A lone aspartate stands out on one face of the DUF2218 domain-containing protein from Sedimenticola thiotaurini. It is the only acidic residue in a largely helical patch of lysines, arginines, tyrosines and small hydrophobic surfaces. That protein was the target for a 90-residue minibinder.

Target sequence: MMTVTHIATGTGDIYLKKLCHYFARQVPATYSGTKARIEFPFAPCYIDIDQRQMKISIETDNQDALTEAENRLTEQLARLTQQDASTIRWVRSEPL

Starting binder: NSSSSSSSSSSLSKLAKKVLKLVKLAKKSGLKGEDFVADALKHVRKGVRAYKKGKISKKEAEQHLKNAALLFLDDNGDDLDTTIEALENN

Predicted starting complex, target first:
């Protein structure tokens, strides 16, 4: 199961750093340029940014852990972007 | 003595000055690395220049400045003014 969200922002580089540093207190997290990797125990989380958006993706067979990760990331994204959590949409798909 | 911190002029110009002050103070105290400082300055310049050229709205420019400041604010959501005053008094 894969989940992806896209956040329309011109400041994704800032959010990438804040997310990485926030989660680095609990799990290994690294970033380089426009990419980041947060190593959740159940699966890696990938962040990719460009000038107009930030993409966050997670792939795991553990659907309960996937839901928990979506909720935690949504909470932090809403806090960082100053938006309601309902504006952050995750699209789930099967990796084929 | 103009030590009172009342906002009586353009909010964008005042916000930009506050964010630049925060970045300078944080760099001086060594709390954040060069990449945080560089990114913050980049977004302050980008937001102000784009607004002056009429490419973005005042609200969009203010958001750029607020986002630049996020790199230096506490995760608990402390505001910009409180953080600046704390750093100045150290």
């Amino acid at each position: 199961m894969m989940t992806v969200t896209h956040i329309a922002t011109g400041t994704g580089d800032i959010y990438l750093k804040k997310l990485c540093h926030y989660f680095a207190r609990q799990v290994p997290a690294t970033y380089s340029g426009t990419k980041a990797r947060i190593e959740f125990p159940f699966a890696p989380c990938y962040i990719d940014i460009d000038q107009r958006q930030m993409k966050i993706s997670i792939e795991t067979d553990n659907q309960d852990a996937l839901t928990e990760a979506e909720n935690r990331l949504t909470e932090q994204l809403a806090r960082l972007t100053q938006q309601d959590a309902s504006t952050i949409r995750w699209v789930r798909s099967e990796p084929l | 003595n103009s030590s009172s911190s009342s906002s009586s002029s353009s909010s964008l110009s005042k916000l930009a000055k506050k964010v630049l002050k925060l970045v300078k103070l944080a760099k001086k105290s060594g709390l954040k690395g060069e990449d945080f400082v560089a990114d913050a300055l980049k977004h302050v310049r980008k937001g102000v220049r784009a607004y002056k050229k009429g490419k973005i709205s005042k609200k969009e420019a203010e958001q750029h400045l607020k986002n630049a400041a996020l790199l230096f604010l506490d995760d608990n959501g402390d505001d910009l003014d409180t953080t600046i005053e704390a750093l100045e008094n150290n």

Every structure and outcome here was computed, and none was measured in an experiment. A script chose the mutations, and each mutant was compared with the baseline, the best design up to that point. The starting binder had no reliable predicted position on the target.

## K42Y, A68Y, L70V and L71F

K42Y, A68Y, L70V and L71F in the binder were expected to lower affinity for the target. They added aromatic rings to the binder's second and third helices and shortened one leucine. Rings can bury a lot of surface, but only against a matching partner. Neither design docked convincingly, so no contact explained the difference.

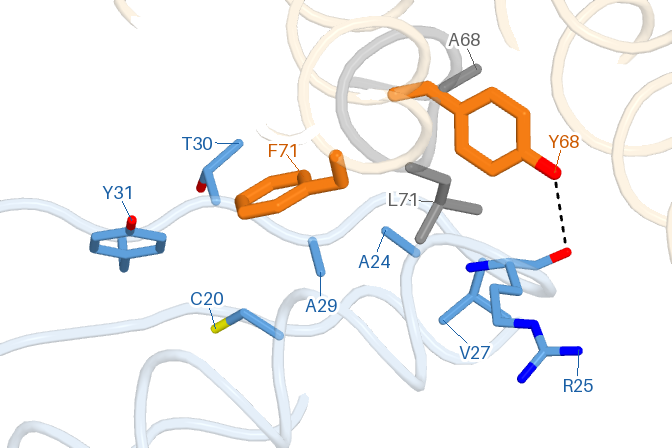
L71F and A68Y near target A24, R25 and Y31, with the starting binder overlaid on the mutant's pose (old side chains gray, new ones orange, target residues blue). Each close-up shows one of several predicted models, with close polar atoms joined by dashes; the description keeps to bonds found in a majority of the models.

## D35P and K46L

With D35P and K46L, the modelled association with the target seemed to deteriorate. Both removed a charge from the second helix, and proline can also disrupt a helical backbone. The binding mode remained uncertain, leaving the cause open.

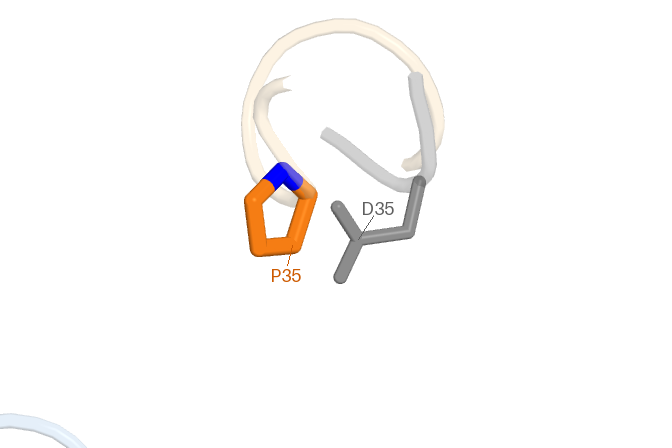
D35P, with the starting binder overlaid on the mutant's pose and no target residue close enough to draw.

## D35L, D39K, H43Y and H64A

What D35L, D39K, H43Y and H64A did to predicted binding was reduce it. The second helix lost two acids and gained a lysine, while histidines were replaced there and on the third helix. A more positive binder might suit this basic patch poorly, but there was no trustworthy complex in which to check.

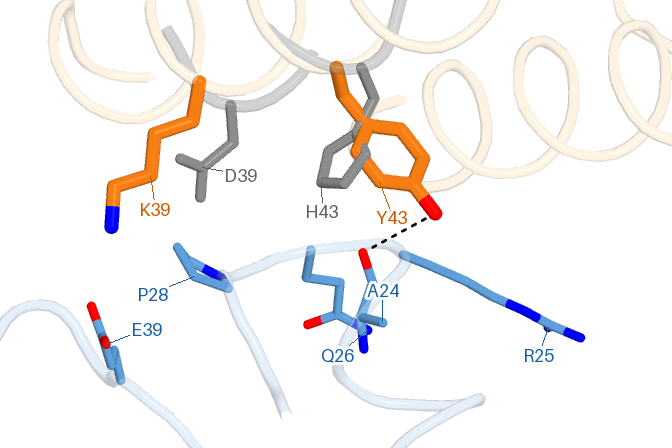
H43Y and D39K near target R25, Q26 and E39, with the starting binder overlaid on the mutant's pose.

## F36A, K42L, N67D and L71A

F36A, K42L, N67D and L71A came next, and computed binding fell below the baseline. Two large hydrophobic side chains shrank to alanine, the second helix lost a lysine, and the third gained an acid. Again the binder found no clear placement, and the starting sequence stayed the baseline.

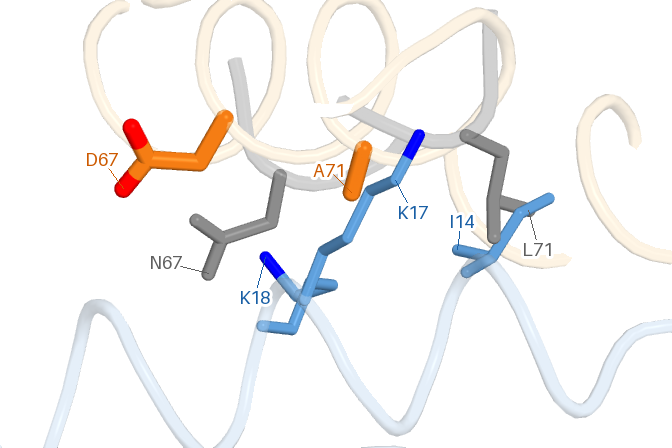
L71A and N67D near target I14, K17 and K18, with the starting binder overlaid on the mutant's pose.

## S11G and N67A

S11G and N67A were expected to raise affinity greatly. The binder now had a well-defined pose, with A67 on its third helix resting against target T11 and I14. Alanine favors helices, and its methyl group can sit close to nonpolar surfaces without burying a polar amide. Binder G11, on the first helix, made no lasting contact. That made N67A the likelier cause, though it was not tested alone. Both mutations entered the baseline.

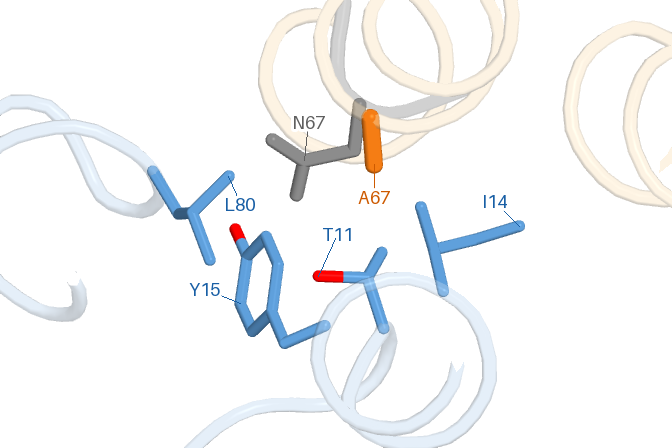
N67A beside target T11, I14, Y15 and L80.

## K42R, H64I, L73T and D75P

With K42R, H64I, L73T and D75P, predicted association seemed to deteriorate sharply, and the defined pose was lost. In the baseline, binder K42 formed a salt bridge with target D13, H64 lay against T11, and L73 made a backbone hydrogen bond to K18. Binder D75, in the same loop as L73, paired with target K18, R25 and R79 and touched Y22. Proline could offer that positive cluster no charge, a plausible cost, although any of the four mutations could have contributed.

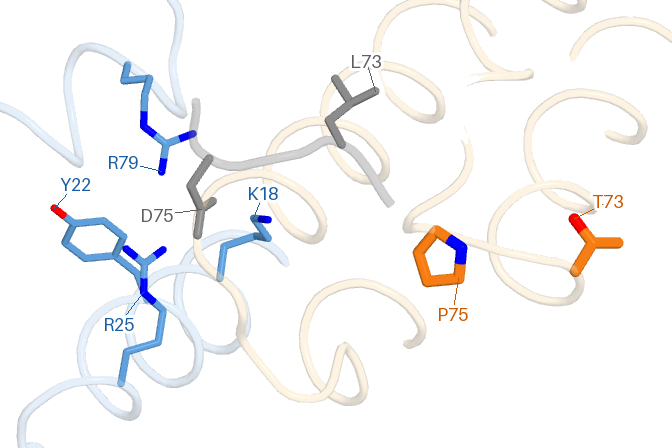
D75P and L73T near target K18, Y22, R25 and R79, with the mutant overlaid on the baseline's pose.

## K14S, A67N, L70I and L71M

K14S, A67N, L70I and L71M reduced predicted binding by a wide margin, and the binder no longer docked reliably. Binder K14 had been away from the interface, but the other three formed a hydrophobic strip on the third helix. A67 had met target T11 and I14, L70 had covered Y15 and L80 with a backbone hydrogen bond to K18, and L71 had leaned on I14 and K17. Losing the pose when asparagine returned fitted a preference for alanine at 67, without proving it.

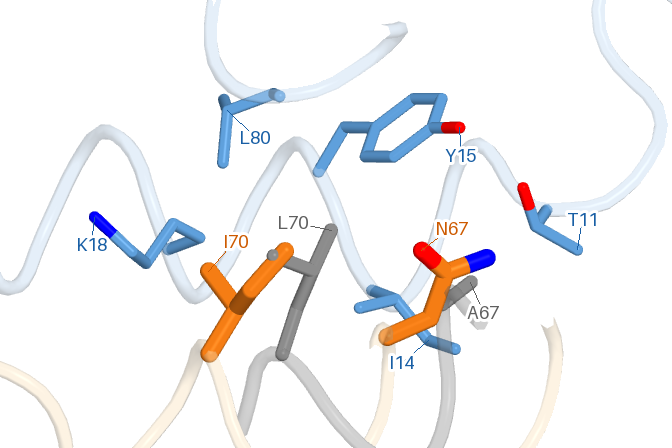
L70I and A67N near target T11, I14, Y15, K18 and L80.

## F36Y, D39Y, L71Y and L73V

For F36Y, D39Y, L71Y and L73V, computed binding dropped far below the baseline, with no dependable pose. Binder F36 had lain against target H21, and D39 had formed a salt bridge with K17. Tyrosine at 39 gave up that charge pairing, while tyrosine at 71 may have been too bulky beside target I14 and K17. L73 had bonded through its backbone, so the role of valine was harder to judge.

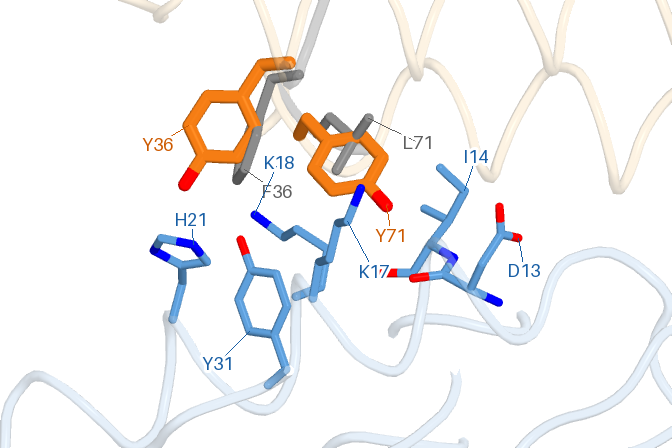
F36Y and L71Y near target I14, K17, H21 and Y31, with the mutant overlaid on the baseline's pose.

## H43Y and Q63V

H43Y and Q63V were expected to lower affinity substantially, and the placement became uncertain. Binder H43 had nestled against target T11, D13 and I14 and hydrogen-bonded to D13, whereas Q63 only grazed T11. Histidine was therefore the more obvious loss. Tyrosine can also donate a hydrogen bond, but its longer reach may not have suited that space.

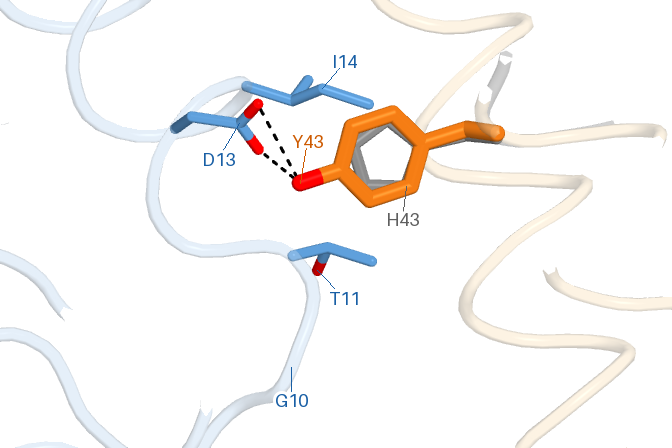
H43Y beside target G10, T11, D13 and I14.

## F36G, V44L, L70I and L71F

With F36G, V44L, L70I and L71F, modelled association seemed to weaken greatly, although the binder stayed docked. Glycine at 36 gave up the contact with target H21 and may have loosened the second helix. Binder I70 touched target I14, Y15, K18 and L80 but lost the backbone hydrogen bond to K18. F71 met the same residues as leucine had, and position 44 stayed off the interface. Binder D75 also stopped packing against target R79. The broader contact at 70 evidently did not offset the losses.

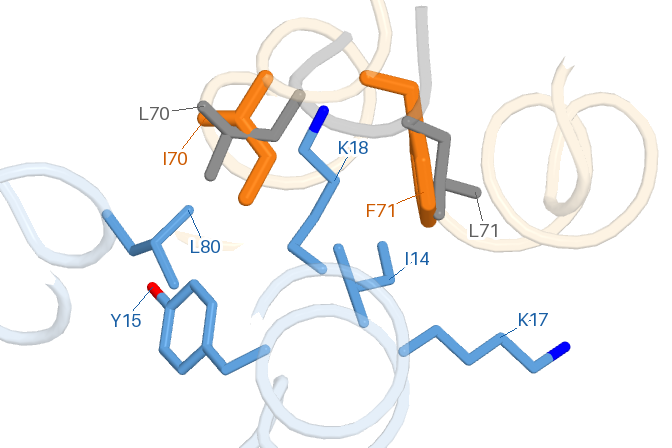
L70I and L71F against target I14, Y15, K17, K18 and L80.

## S3N, F36W, G77F and A86R

What S3N, F36W, G77F and A86R did to predicted binding was improve it. Binder W36 kept the contact with target H21, extended to K17 and hydrogen-bonded to Y31. Tryptophan offers a broader ring than phenylalanine, plus an NH donor. Nearby, binder D35 gained a salt bridge with K17, while L70 slipped off Y15 and D75 stopped packing against R79. The other three new residues made no consistent target contact, so F36W was the probable source of the gain. All four were carried forward.

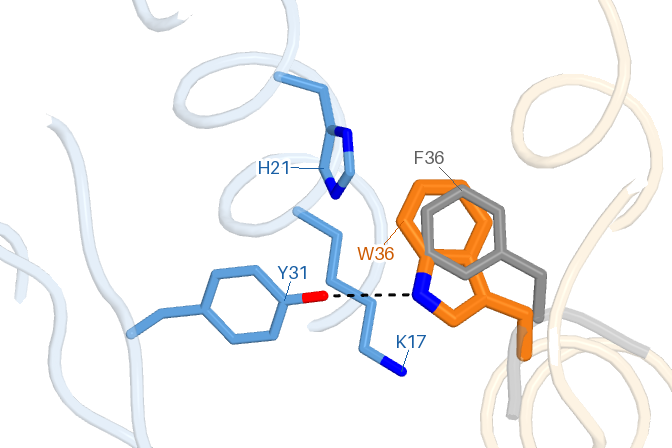
F36W beside target K17, H21 and Y31.

## D39P, H43Q, H64G and A67E

After D39P, H43Q, H64G and A67E, computed binding was far poorer than the baseline's, and the pose dissolved. Binder D39 had sat near the like-charged target D13, but it had also paired with K17. H43, H64 and A67 had together surrounded target T11. Proline and glycine both tend to destabilize helices, and glutamate put a charge where alanine had met target I14, so several explanations were possible.

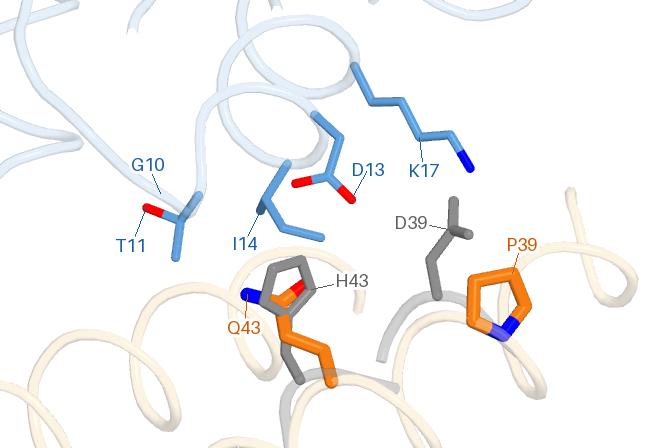
H43Q and D39P near target T11, D13, I14 and K17, with the mutant overlaid on the baseline's pose.

## H64L and K66M

H64L and K66M were expected to lower affinity markedly, and no clear docking remained. On the third helix, H64 had touched target T11 and K66 had hydrogen-bonded to Q82. The replacements were hydrophobic, and neither could reproduce that bond. This suggested a preference for polar groups along the target's loops, although the two effects could not be separated.

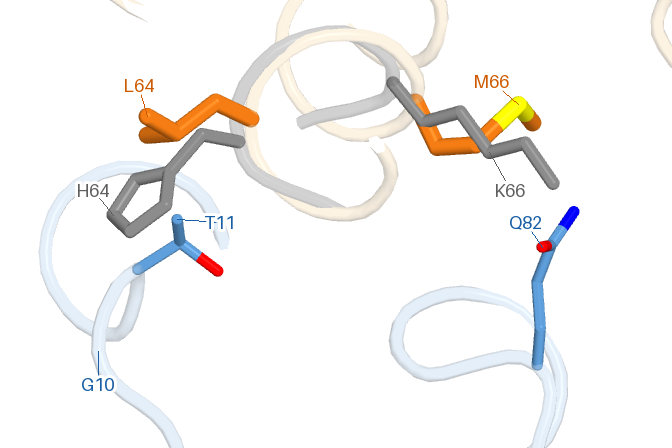
H64L and K66M near target G10, T11 and Q82.

## D35Y and H43T

With D35Y and H43T, predicted association seemed to deteriorate heavily, though the pose survived. Binder Y35 lost the salt bridge to target K17 and found nothing in its place. The short T43 only brushed T11, D13 and I14, without histidine's hydrogen bond. Binder K42 also lost its salt bridge to D13, while L70 regained Y15. Weakening the hold on both D13 and K17 probably outweighed that recovery.

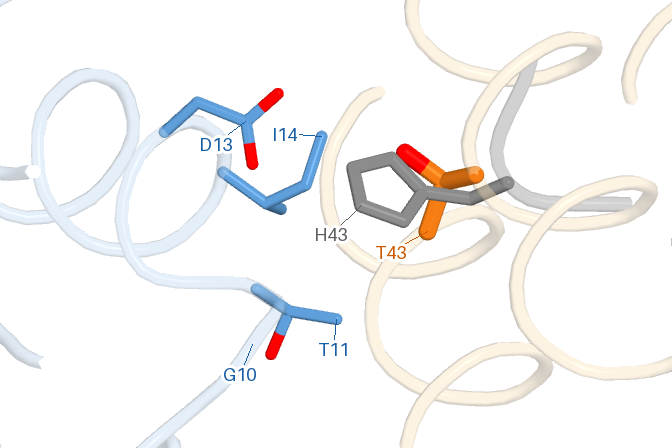
H43T beside target G10, T11, D13 and I14.

## K42M, Q63N, L70E and L71F

K42M, Q63N, L70E and L71F cut predicted binding severely and left the binder without a settled position. Methionine could not replace the salt bridge from binder K42 to target D13. Glutamate at 70 brought a charge close to target Y15 and L80, and phenylalanine enlarged the side chain facing I14 and K17. Binder Q63 had only skimmed T11, Y15 and T81, so shortening it seemed a lesser suspect.

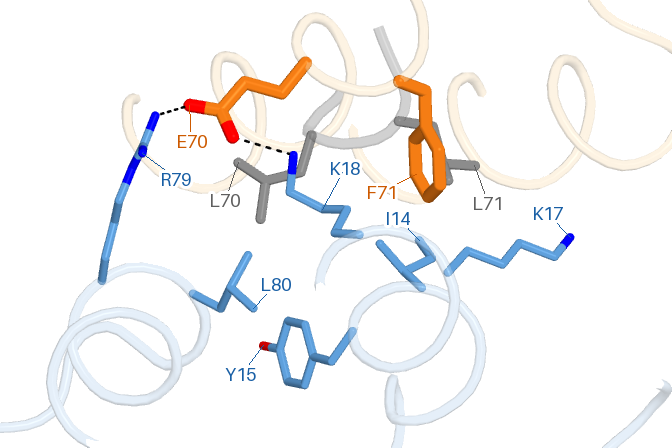
L71F and L70E near target I14, Y15, K17, K18 and L80.

## S7L, Q63E, L80I and N90Q

With S7L, Q63E, L80I and N90Q in the binder, computed binding rose above the baseline. Where glutamine had made glancing contact, E63 hydrogen-bonded to target T9, T11 and Y15 and packed against T11. A carboxylate is a strong acceptor, well suited to such a cluster of hydroxyl-bearing residues. Binder L70 also returned to Y15. The other mutated positions stayed clear of the target, which pointed to Q63E without isolating it. All four joined the baseline.

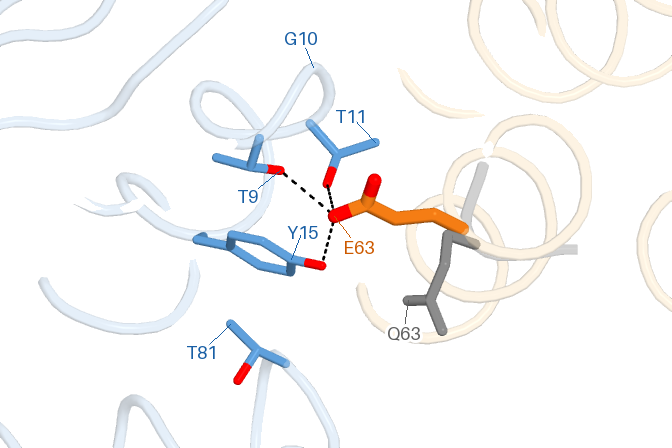
Q63E beside target T9, G10, T11, Y15 and T81.

## K42Q and D75N

K42Q and D75N were expected to lower affinity drastically, and the pose was no longer reliable. Binder K42 had paired with target D13, and D75 with K18 and R25. The neutral amides were of broadly similar size and could still form hydrogen bonds, which suggested that charge itself mattered at one or both positions.

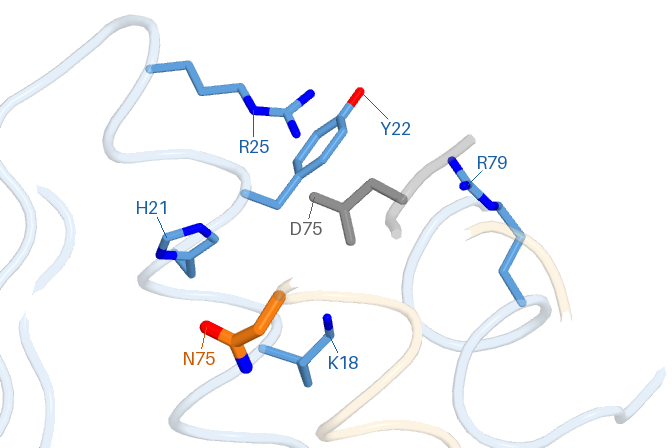
D75N near target K18, Y22, R25 and R79, with the mutant overlaid on the baseline's pose.

## What the target wants

The best design was the baseline that gained S7L, Q63E, L80I and N90Q, on top of S11G, N67A, S3N, F36W, G77F and A86R. It had a confidently modelled interface and was predicted to bind far better than the start.

Final binder: NSNSSSLSSSGLSKLAKKVLKLVKLAKKSGLKGEDWVADALKHVRKGVRAYKKGKISKKEAEEHLKAAALLFLDDNFDDIDTTIERLENQ

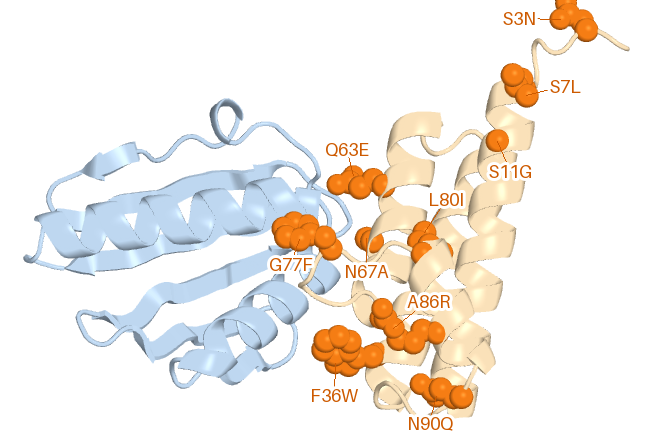
The final complex, with the target pale blue, the binder pale orange and side chains that differ from the start as orange spheres.

The predictions favored a compact hydrophobic center on the binder's third helix: a small A67 against target T11 and I14, L70 against Y15 and L80, and L71 against I14. Rings suited the flanks, with binder W36 on target K17 and H21, and F77 reaching R79 in the final model. The hydrogen bond from W36 to Y31 did not persist.

Around that center, the models favored matched charges: binder K42 for target D13, D39 for K17, and D75 for K18 and R25. Binder H43 supplied both packing and a hydrogen bond to D13, H64 rested on T11, and E63 bonded to T9, T11 and Y15. Backbone hydrogen bonds from binder L70 and L73 held target K18.

Since mutations always came in groups, the cautions apply to combinations. The predictions disfavored those that neutralized the salt bridges, replaced H43 or H64, put larger polar residues at 67, swapped the leucines at 70 and 71, or introduced proline or glycine into the contacting helices.